# Recognition of LolD by a two-helix minibinder

LolD is the ATP-binding subunit of the bacterial transporter that releases lipoproteins from the inner membrane. The site considered here spans helices, loops and a strand, mixing nonpolar patches with charged side chains.

Target sequence: MSTVLKLCNVSKRYSEQQNCVFSDVNLEIFKGEFVALIGNSGAGKSTLLHIAGLLEVPSQGKVIINNVQCSPESDKVRTKMRRSFLGFVYQSPNLLHELTVLENVMLPLRIAGNSFSQAKHQAIVTLCEVGLEGKVNQHISTLSGGEKQRVAFARAIVNHPNLLLADEPTGSLDPQMSETIFSIMYQNVKSKNLAALVATHNLALAKKADAVIELRNGILSKVDL

Starting binder, 63 residues: VDLEKMYAAAERVEEYIFQLELARGSNRLNRKKVAEIERKLKEAAKELKEIWDIIEEELRRRQ

Predicted structure:
Amino acid sequence: MSTVLKLCNVSKRYSEQQNCVFSDVNLEIFKGEFVALIGNSGAGKSTLLHIAGLLEVPSQGKVIINNVQCSPESDKVRTKMRRSFLGFVYQSPNLLHELTVLENVMLPLRIAGNSFSQAKHQAIVTLCEVGLEGKVNQHISTLSGGEKQRVAFARAIVNHPNLLLADEPTGSLDPQMSETIFSIMYQNVKSKNLAALVATHNLALAKKADAVIELRNGILSKVDL
Amino acid sequence: VDLEKMYAAAERVEEYIFQLELARGSNRLNRKKVAEIERKLKEAAKELKEIWDIIEEELRRRQ
Repeated sequence: MSTVLKLCNVSKRYSEQQNCVFSDVNLEIFKGEFVALIGNSGAGKSTLLHIAGLLEVPSQGKVIINNVQCSPESDKVRTKMRRSFLGFVYQSPNLLHELTVLENVMLPLRIAGNSFSQAKHQAIVTLCEVGLEGKVNQHISTLSGGEKQRVAFARAIVNHPNLLLADEPTGSLDPQMSETIFSIMYQNVKSKNLAALVATHNLALAKKADAVIELRNGILSKVDL
Repeated sequence: VDLEKMYAAAERVEEYIFQLELARGSNRLNRKKVAEIERKLKEAAKELKEIWDIIEEELRRRQ
């Protein structure tokens, strides 16, 4: 078994005067494992994803990715680890309207120092994998919401991360498009042997994951749907 | 155009995207702070695109 993400006794509190968002969270996600994270709005799902994604430091405990402690660590170390190990998909895709579809997907590769030619080639391959090969030169404004999410997903996986983190990636889409995007994500997680943690309120989609965990009353637990 | 300038612009864009997601995910949402980060992101993305286009044109000219 190859562990990709490990949370060890993770707790988060934003001030001494407030209750913990969660405490004593333990989690392991393995290569090729697609894990759905469920819970009510405000339960702390985004906070858990931000900590696992090295955007926030836990109040207690540690985050281990690829057997390397990545948090708590300095901003510089966490930035390096995010670029090396992680891909993110958000409910709002945050595509750069100043760039084409292709340029948006090339961006992580350019940040990593790949040449223009290398980044272009890999970005086109990845766009083909999400069914957008015919739209590589389009402006973001011409895309449907589902197409925008596929671009955001392609950008998230283009640099071959070990861990995909997604926060309500289908939350703004109609049910049919939500199933389509989820299927694309699931298939790529399996074919690329990624670890994935996907927060969703959609229980029908969560049932299709390899495992389901729930954040409720500050406690993370495995559940059966 | 200097490749280092393009990499720096791309890194600023990446940093603002993460700052924006963190600010939007906070239960203490500050709409003024979110709007400021969005403005900075748009400015950084425009700068990146300008540099990107100059580099791409230079590559075409050498064909």

All structures and outcomes below come from computation, and none is an experimental measurement. Each step applies one or two replacements to the parent, the best design up to that point.

## The target's L96 and F116 patches

The first step is L41Y, in the binder's second helix, where the leucine rests on target L96. Predicted affinity decreases sharply, and the starting design remains the parent. The tyrosine still meets L96 and adds a hydrogen bond to the backbone of target L95, but binder E14 and A45 lose their packing against target R83 and E98, respectively. The ring may unsettle the helices at a cost that the new contacts cannot repay.

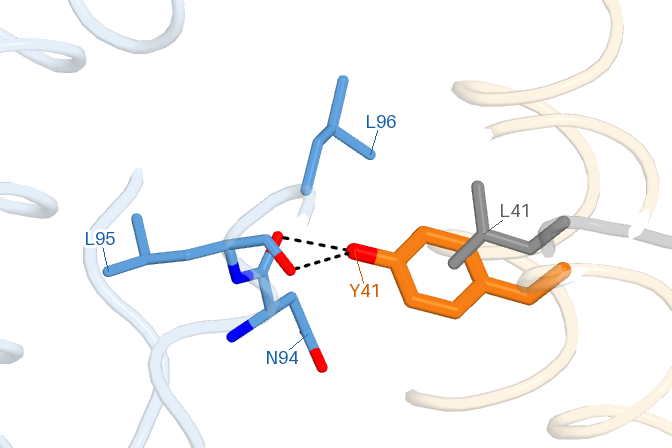
L41Y, with the old side chain in gray, the new one in orange, and target N94, L95 and L96 in blue. These views use one predicted model apiece and draw its polar contacts as dashes; the text goes by what most predictions agree on, which may be fewer bonds.

Farther along helix 2, W52Y replaces a tryptophan that hydrogen-bonds to target E103 and lies against E103, M106, R110 and F116. The replacement is computed to be favorable, and the variant becomes the parent. Tyrosine gives up the hydrogen bond and M106 but keeps the other packing, while binder A45, K49 and I55 gain packing against target L96, E103 and F116, respectively. A smaller ring plausibly lets the helix settle closer.

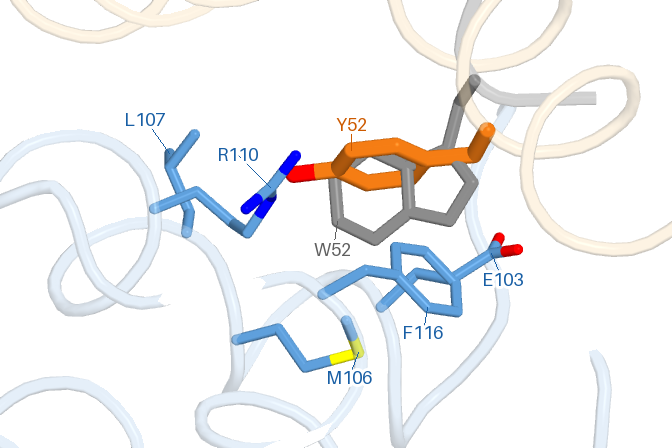
W52Y among target E103, M106, R110 and F116.

The next step pairs A10W in helix 1 with K49N in helix 2. The alanine touches target I111, and the lysine lies along target L99 and forms a salt bridge with E103. The variant is expected to be a much weaker binder and is discarded. It has no reliably modelled pose, so crowding by tryptophan and loss of the salt bridge are only possible explanations.

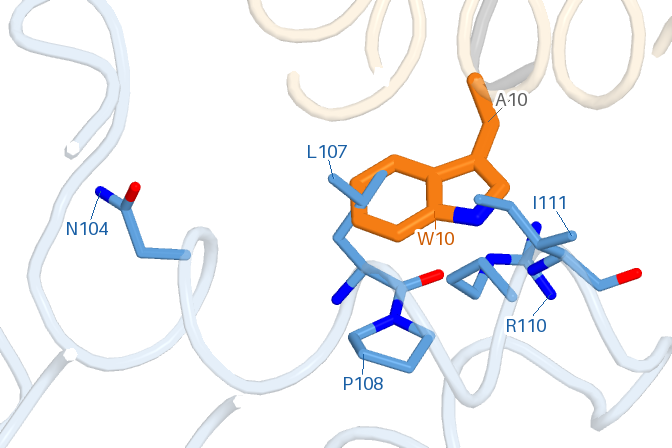
A10W, with the variant laid onto the parent's pose, near target L107, R110 and I111.

L41H puts a different ring in place of the leucine on target L96. It is predicted to destabilize the complex greatly, and leucine stays. Histidine still touches L96, so the contacts alone do not explain the loss. Together with L41Y, the result suggests that an aliphatic side chain fits this spot better than a ring.

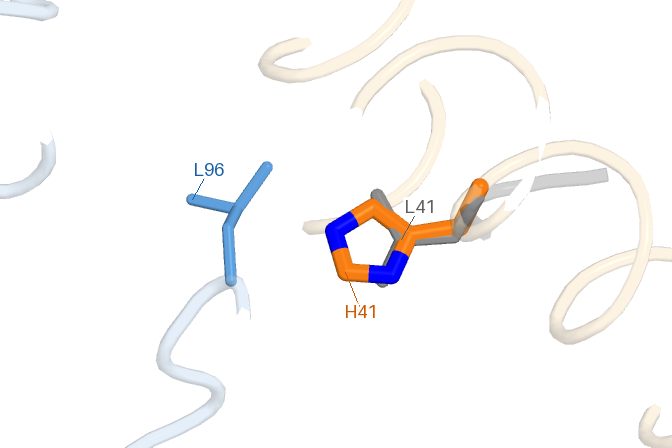
L41H against target L96.

## Target R83 and the binding faces of both helices

E11D shortens a helix 1 glutamate that both packs against target R83 and pairs with its charge. Predicted affinity decreases, and the parent is kept. Aspartate preserves the salt bridge but loses the packing, which suggests that glutamate's extra methylene is useful here.

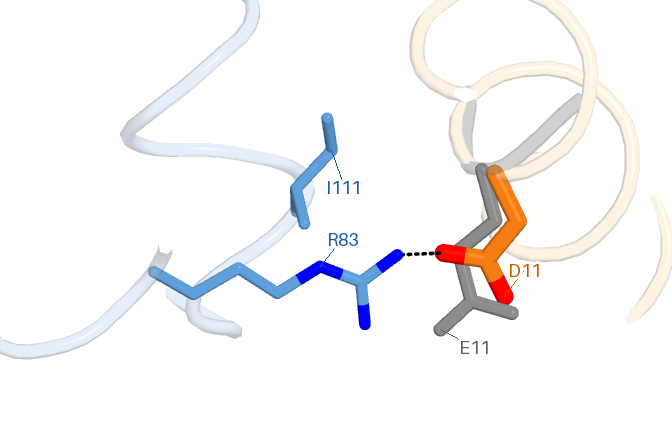
E11D near target R83 and I111.

A45G and Y52H come together in helix 2. The alanine sits on target L96 and E98, and the tyrosine on target E103, R110 and F116. The pair is computed to be unfavorable and is dropped. Glycine only grazes the target, histidine no longer reaches R110, and binder E21 loses a hydrogen bond to target H50. Reduced packing at either position, or glycine's flexibility in a helix, could be responsible.

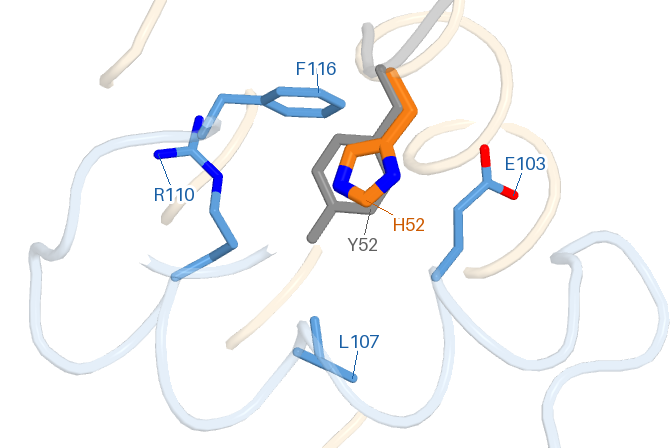
Y52H beside target E103, R110 and F116.

In helix 1, E14D alters a glutamate that forms a salt bridge with target R83 and touches I111, while R24P removes an arginine that hydrogen-bonds to target N94. Predicted affinity falls steeply, and neither is retained. The variant cannot be placed on the target with confidence. Proline, which disrupts helical hydrogen bonding, is a plausible cause, although this step does not isolate it.

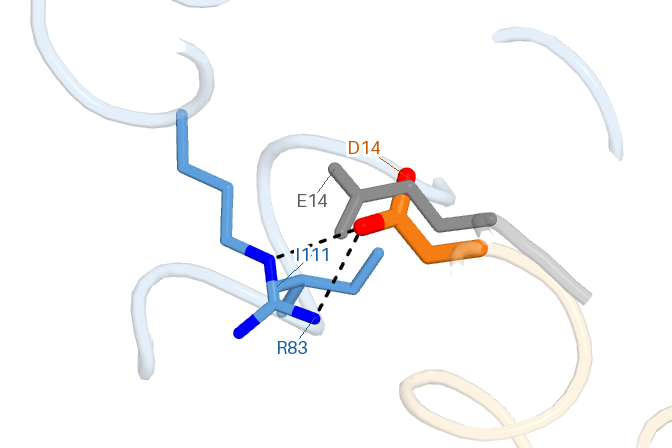
E14D near target R83 and I111.

L3W and A45H enlarge one residue in each helix. The leucine only brushes target R110, whereas the alanine lies against target L96 and E98. The combination is computed to be strongly unfavorable, leaving the parent unchanged. No dependable pose emerges. Histidine may be too large for the alanine's space, but the tryptophan could also contribute.

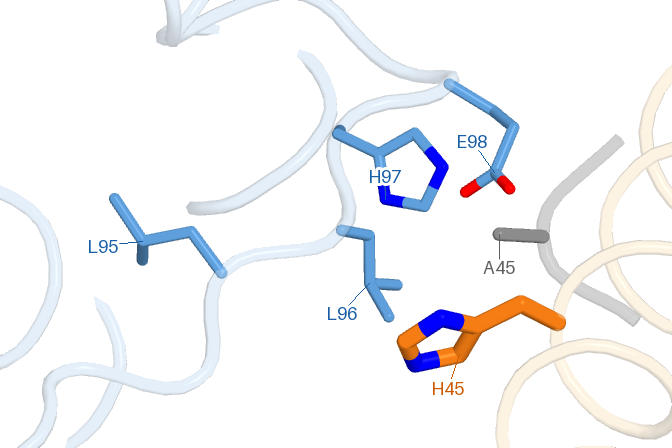
A45H beside target L95, L96, H97 and E98.

E14D next appears with Y52W, changing the glutamate on target R83 and I111 and the tyrosine on target E103, R110 and F116. A weaker binder is expected, so the parent stands. Aspartate keeps the salt bridge and I111 but stops packing against R83, and tryptophan regains target M106 without its former hydrogen bond. The result agrees with the earlier preference for tyrosine, though the aspartate's share is unknown.

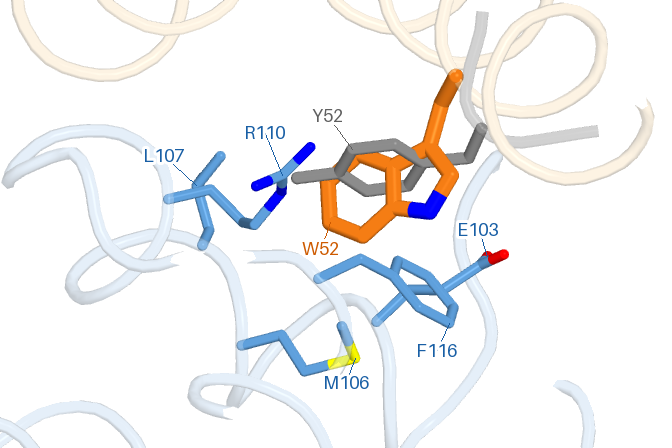
Y52W among target E103, M106, R110 and F116.

## Along helix 1, from target H50 to R110

E21H replaces a glutamate that hydrogen-bonds to target H50, packs against H50 and Y90, and lies near the like charge of target D167. Predicted affinity decreases markedly, and glutamate is retained. Histidine keeps the hydrogen bond and packing and removes the apparent repulsion, while binder L22 loses contact with target E56. These changes do not readily explain so large an effect.

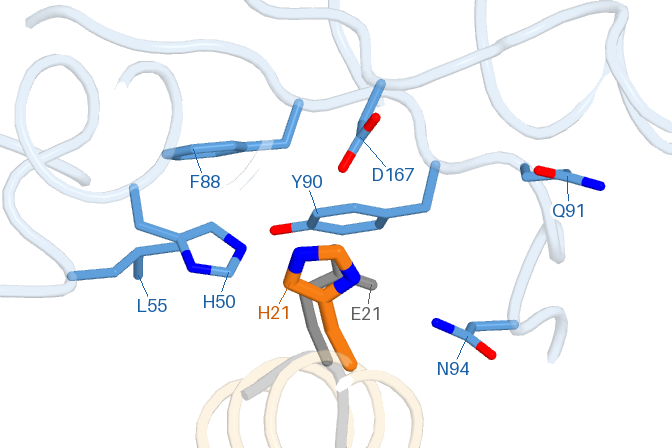
E21H with target H50, Y90, N94 and D167.

M6Q and G25A lie toward opposite ends of helix 1. The methionine leans on target R110, and the glycine has no consistent partner. Together they are predicted to stabilize the complex, and both enter the parent. Glutamine hydrogen-bonds to R110, and alanine lightly touches target H50. Binder Y7 gains a hydrogen bond to the backbone of target G113, and binder E11 and I17 gain packing against target I111 and L96, respectively. The benefit may come from a polar partner for the arginine, a firmer helix, or both.

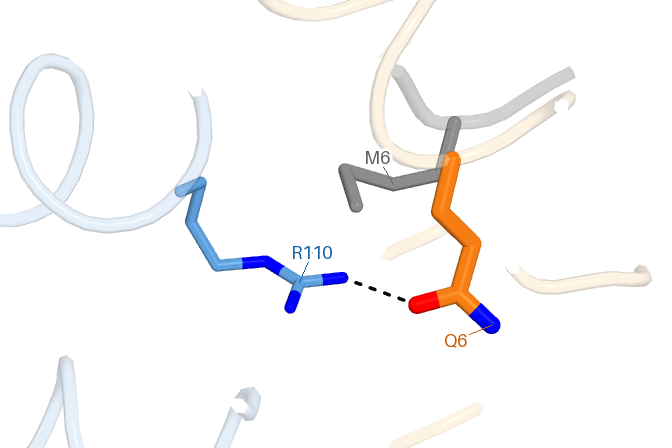
M6Q next to target R110.

A10I and L41F add nonpolar bulk to both helices. The alanine now only skims target L107, R110 and I111, and the leucine still rests on target L96. This variant is expected to bind far more weakly and is set aside. Isoleucine packs against R110 and I111 and phenylalanine keeps L96, but binder E11 loses its contacts with target R83 and I111, including the salt bridge. Extra bulk at either position may displace the binder, consistent with the earlier enlargements there.

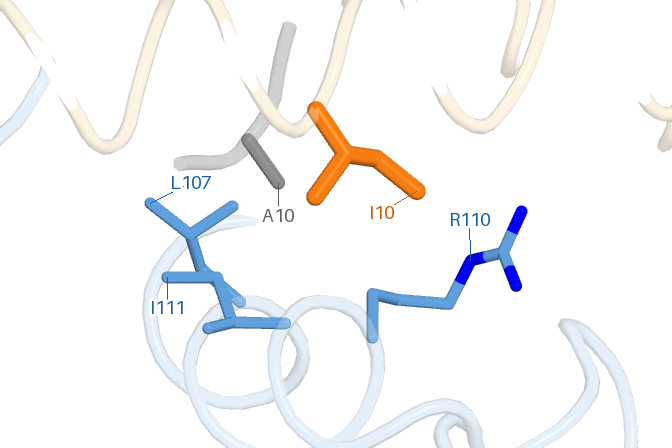
A10I facing target L107, R110 and I111.

## The charged rim of the site

E11D is tried on the current parent, whose glutamate packs against target I111 as well as its salt-bridge partner R83. The replacement is again computed to be unfavorable and is not kept. Aspartate retains only the salt bridge, and binder I17 and L22 lose contact with target L96 and L55, respectively. In both parents, length appears to matter in addition to charge.

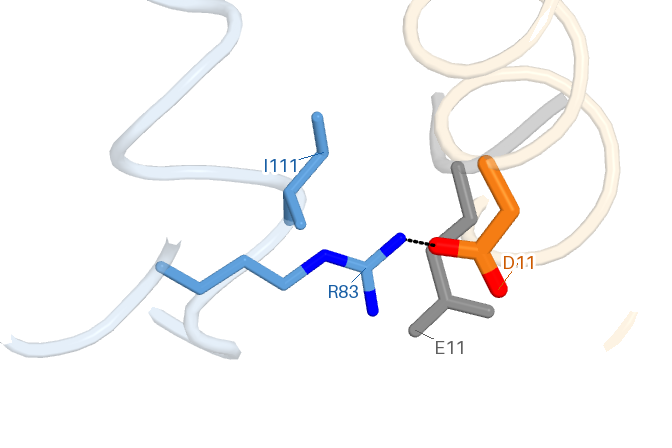
E11D with target R83 and I111.

E56D makes the same shortening in helix 2, where the glutamate touches target F116 and forms a salt bridge with target K120. Predicted affinity is essentially unchanged, and the parent keeps glutamate. Aspartate maintains both interactions, which probably explains the tolerance, although it comes near the like charge of target E103.

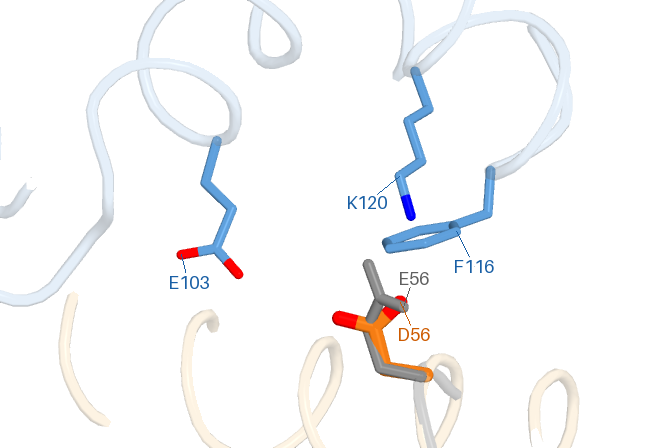
E56D near target E103, F116 and K120.

Y7L in helix 1 is combined with L29D in the binder's loop. The tyrosine packs against target R110 and G113 and hydrogen-bonds to the G113 backbone, while the loop leucine makes no lasting target contact. Predicted affinity increases, and both replacements are carried forward. Binder L7 only brushes target R110 and F116, and binder D29 has no steady partner, but the pose shifts. Binder E14 gains packing against target L107 and R110 and a salt bridge with the latter, as binder Q6 loses its hydrogen bond and binder E11 leaves target R83. The new seating may account for the gain, which cannot be assigned to either replacement alone.

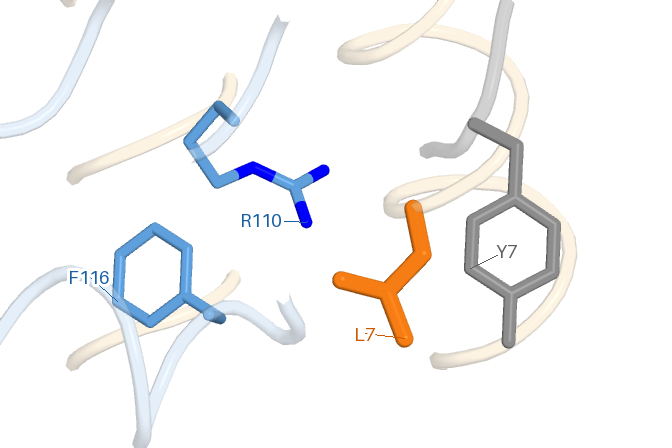
Y7L, with the old binder laid onto the new pose, near target R110 and F116.

## The interface as a whole

The best design carries M6Q, Y7L, G25A, L29D and W52Y. It has a confidently modelled interface and is expected to be a much stronger binder than the starting design.

Final sequence: VDLEKQLAAAERVEEYIFQLELARASNRDNRKKVAEIERKLKEAAKELKEIYDIIEEELRRRQ

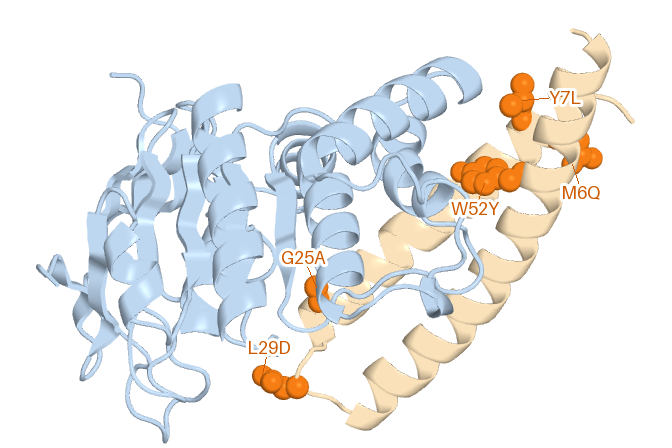
The final complex, with the target in pale blue, the binder in pale orange, and side chains that differ from the start as orange spheres.

The predictions favor a binder that covers LolD's nonpolar patches with closely fitted side chains. In the final model, binder I17 and A45 cover target L96, binder L48 and K49 meet target L99, and binder F18 lies on target T79, R83 and I111. Binder Y52, I55, E56 and L59 gather around target F116. Tyrosine is preferred to tryptophan at binder position 52, and leucine to the rings tried at 41, although that leucine is not among the final contacts.

Complementary charges surround this packing. Binder E14, E15, E21 and E56 pair with target R110, R83, R155 and K120, respectively, and binder R28 and K49 with target E56 and E103. Glutamate is favored over histidine at binder position 21 and, before the pose shifts, over aspartate at 11, whereas either acid serves at 56.

On the less direct evidence of paired replacements, the predictions favor keeping alanine at binder positions 10 and 45, retaining the full length of binder E14, and avoiding new glycine or proline in the helices.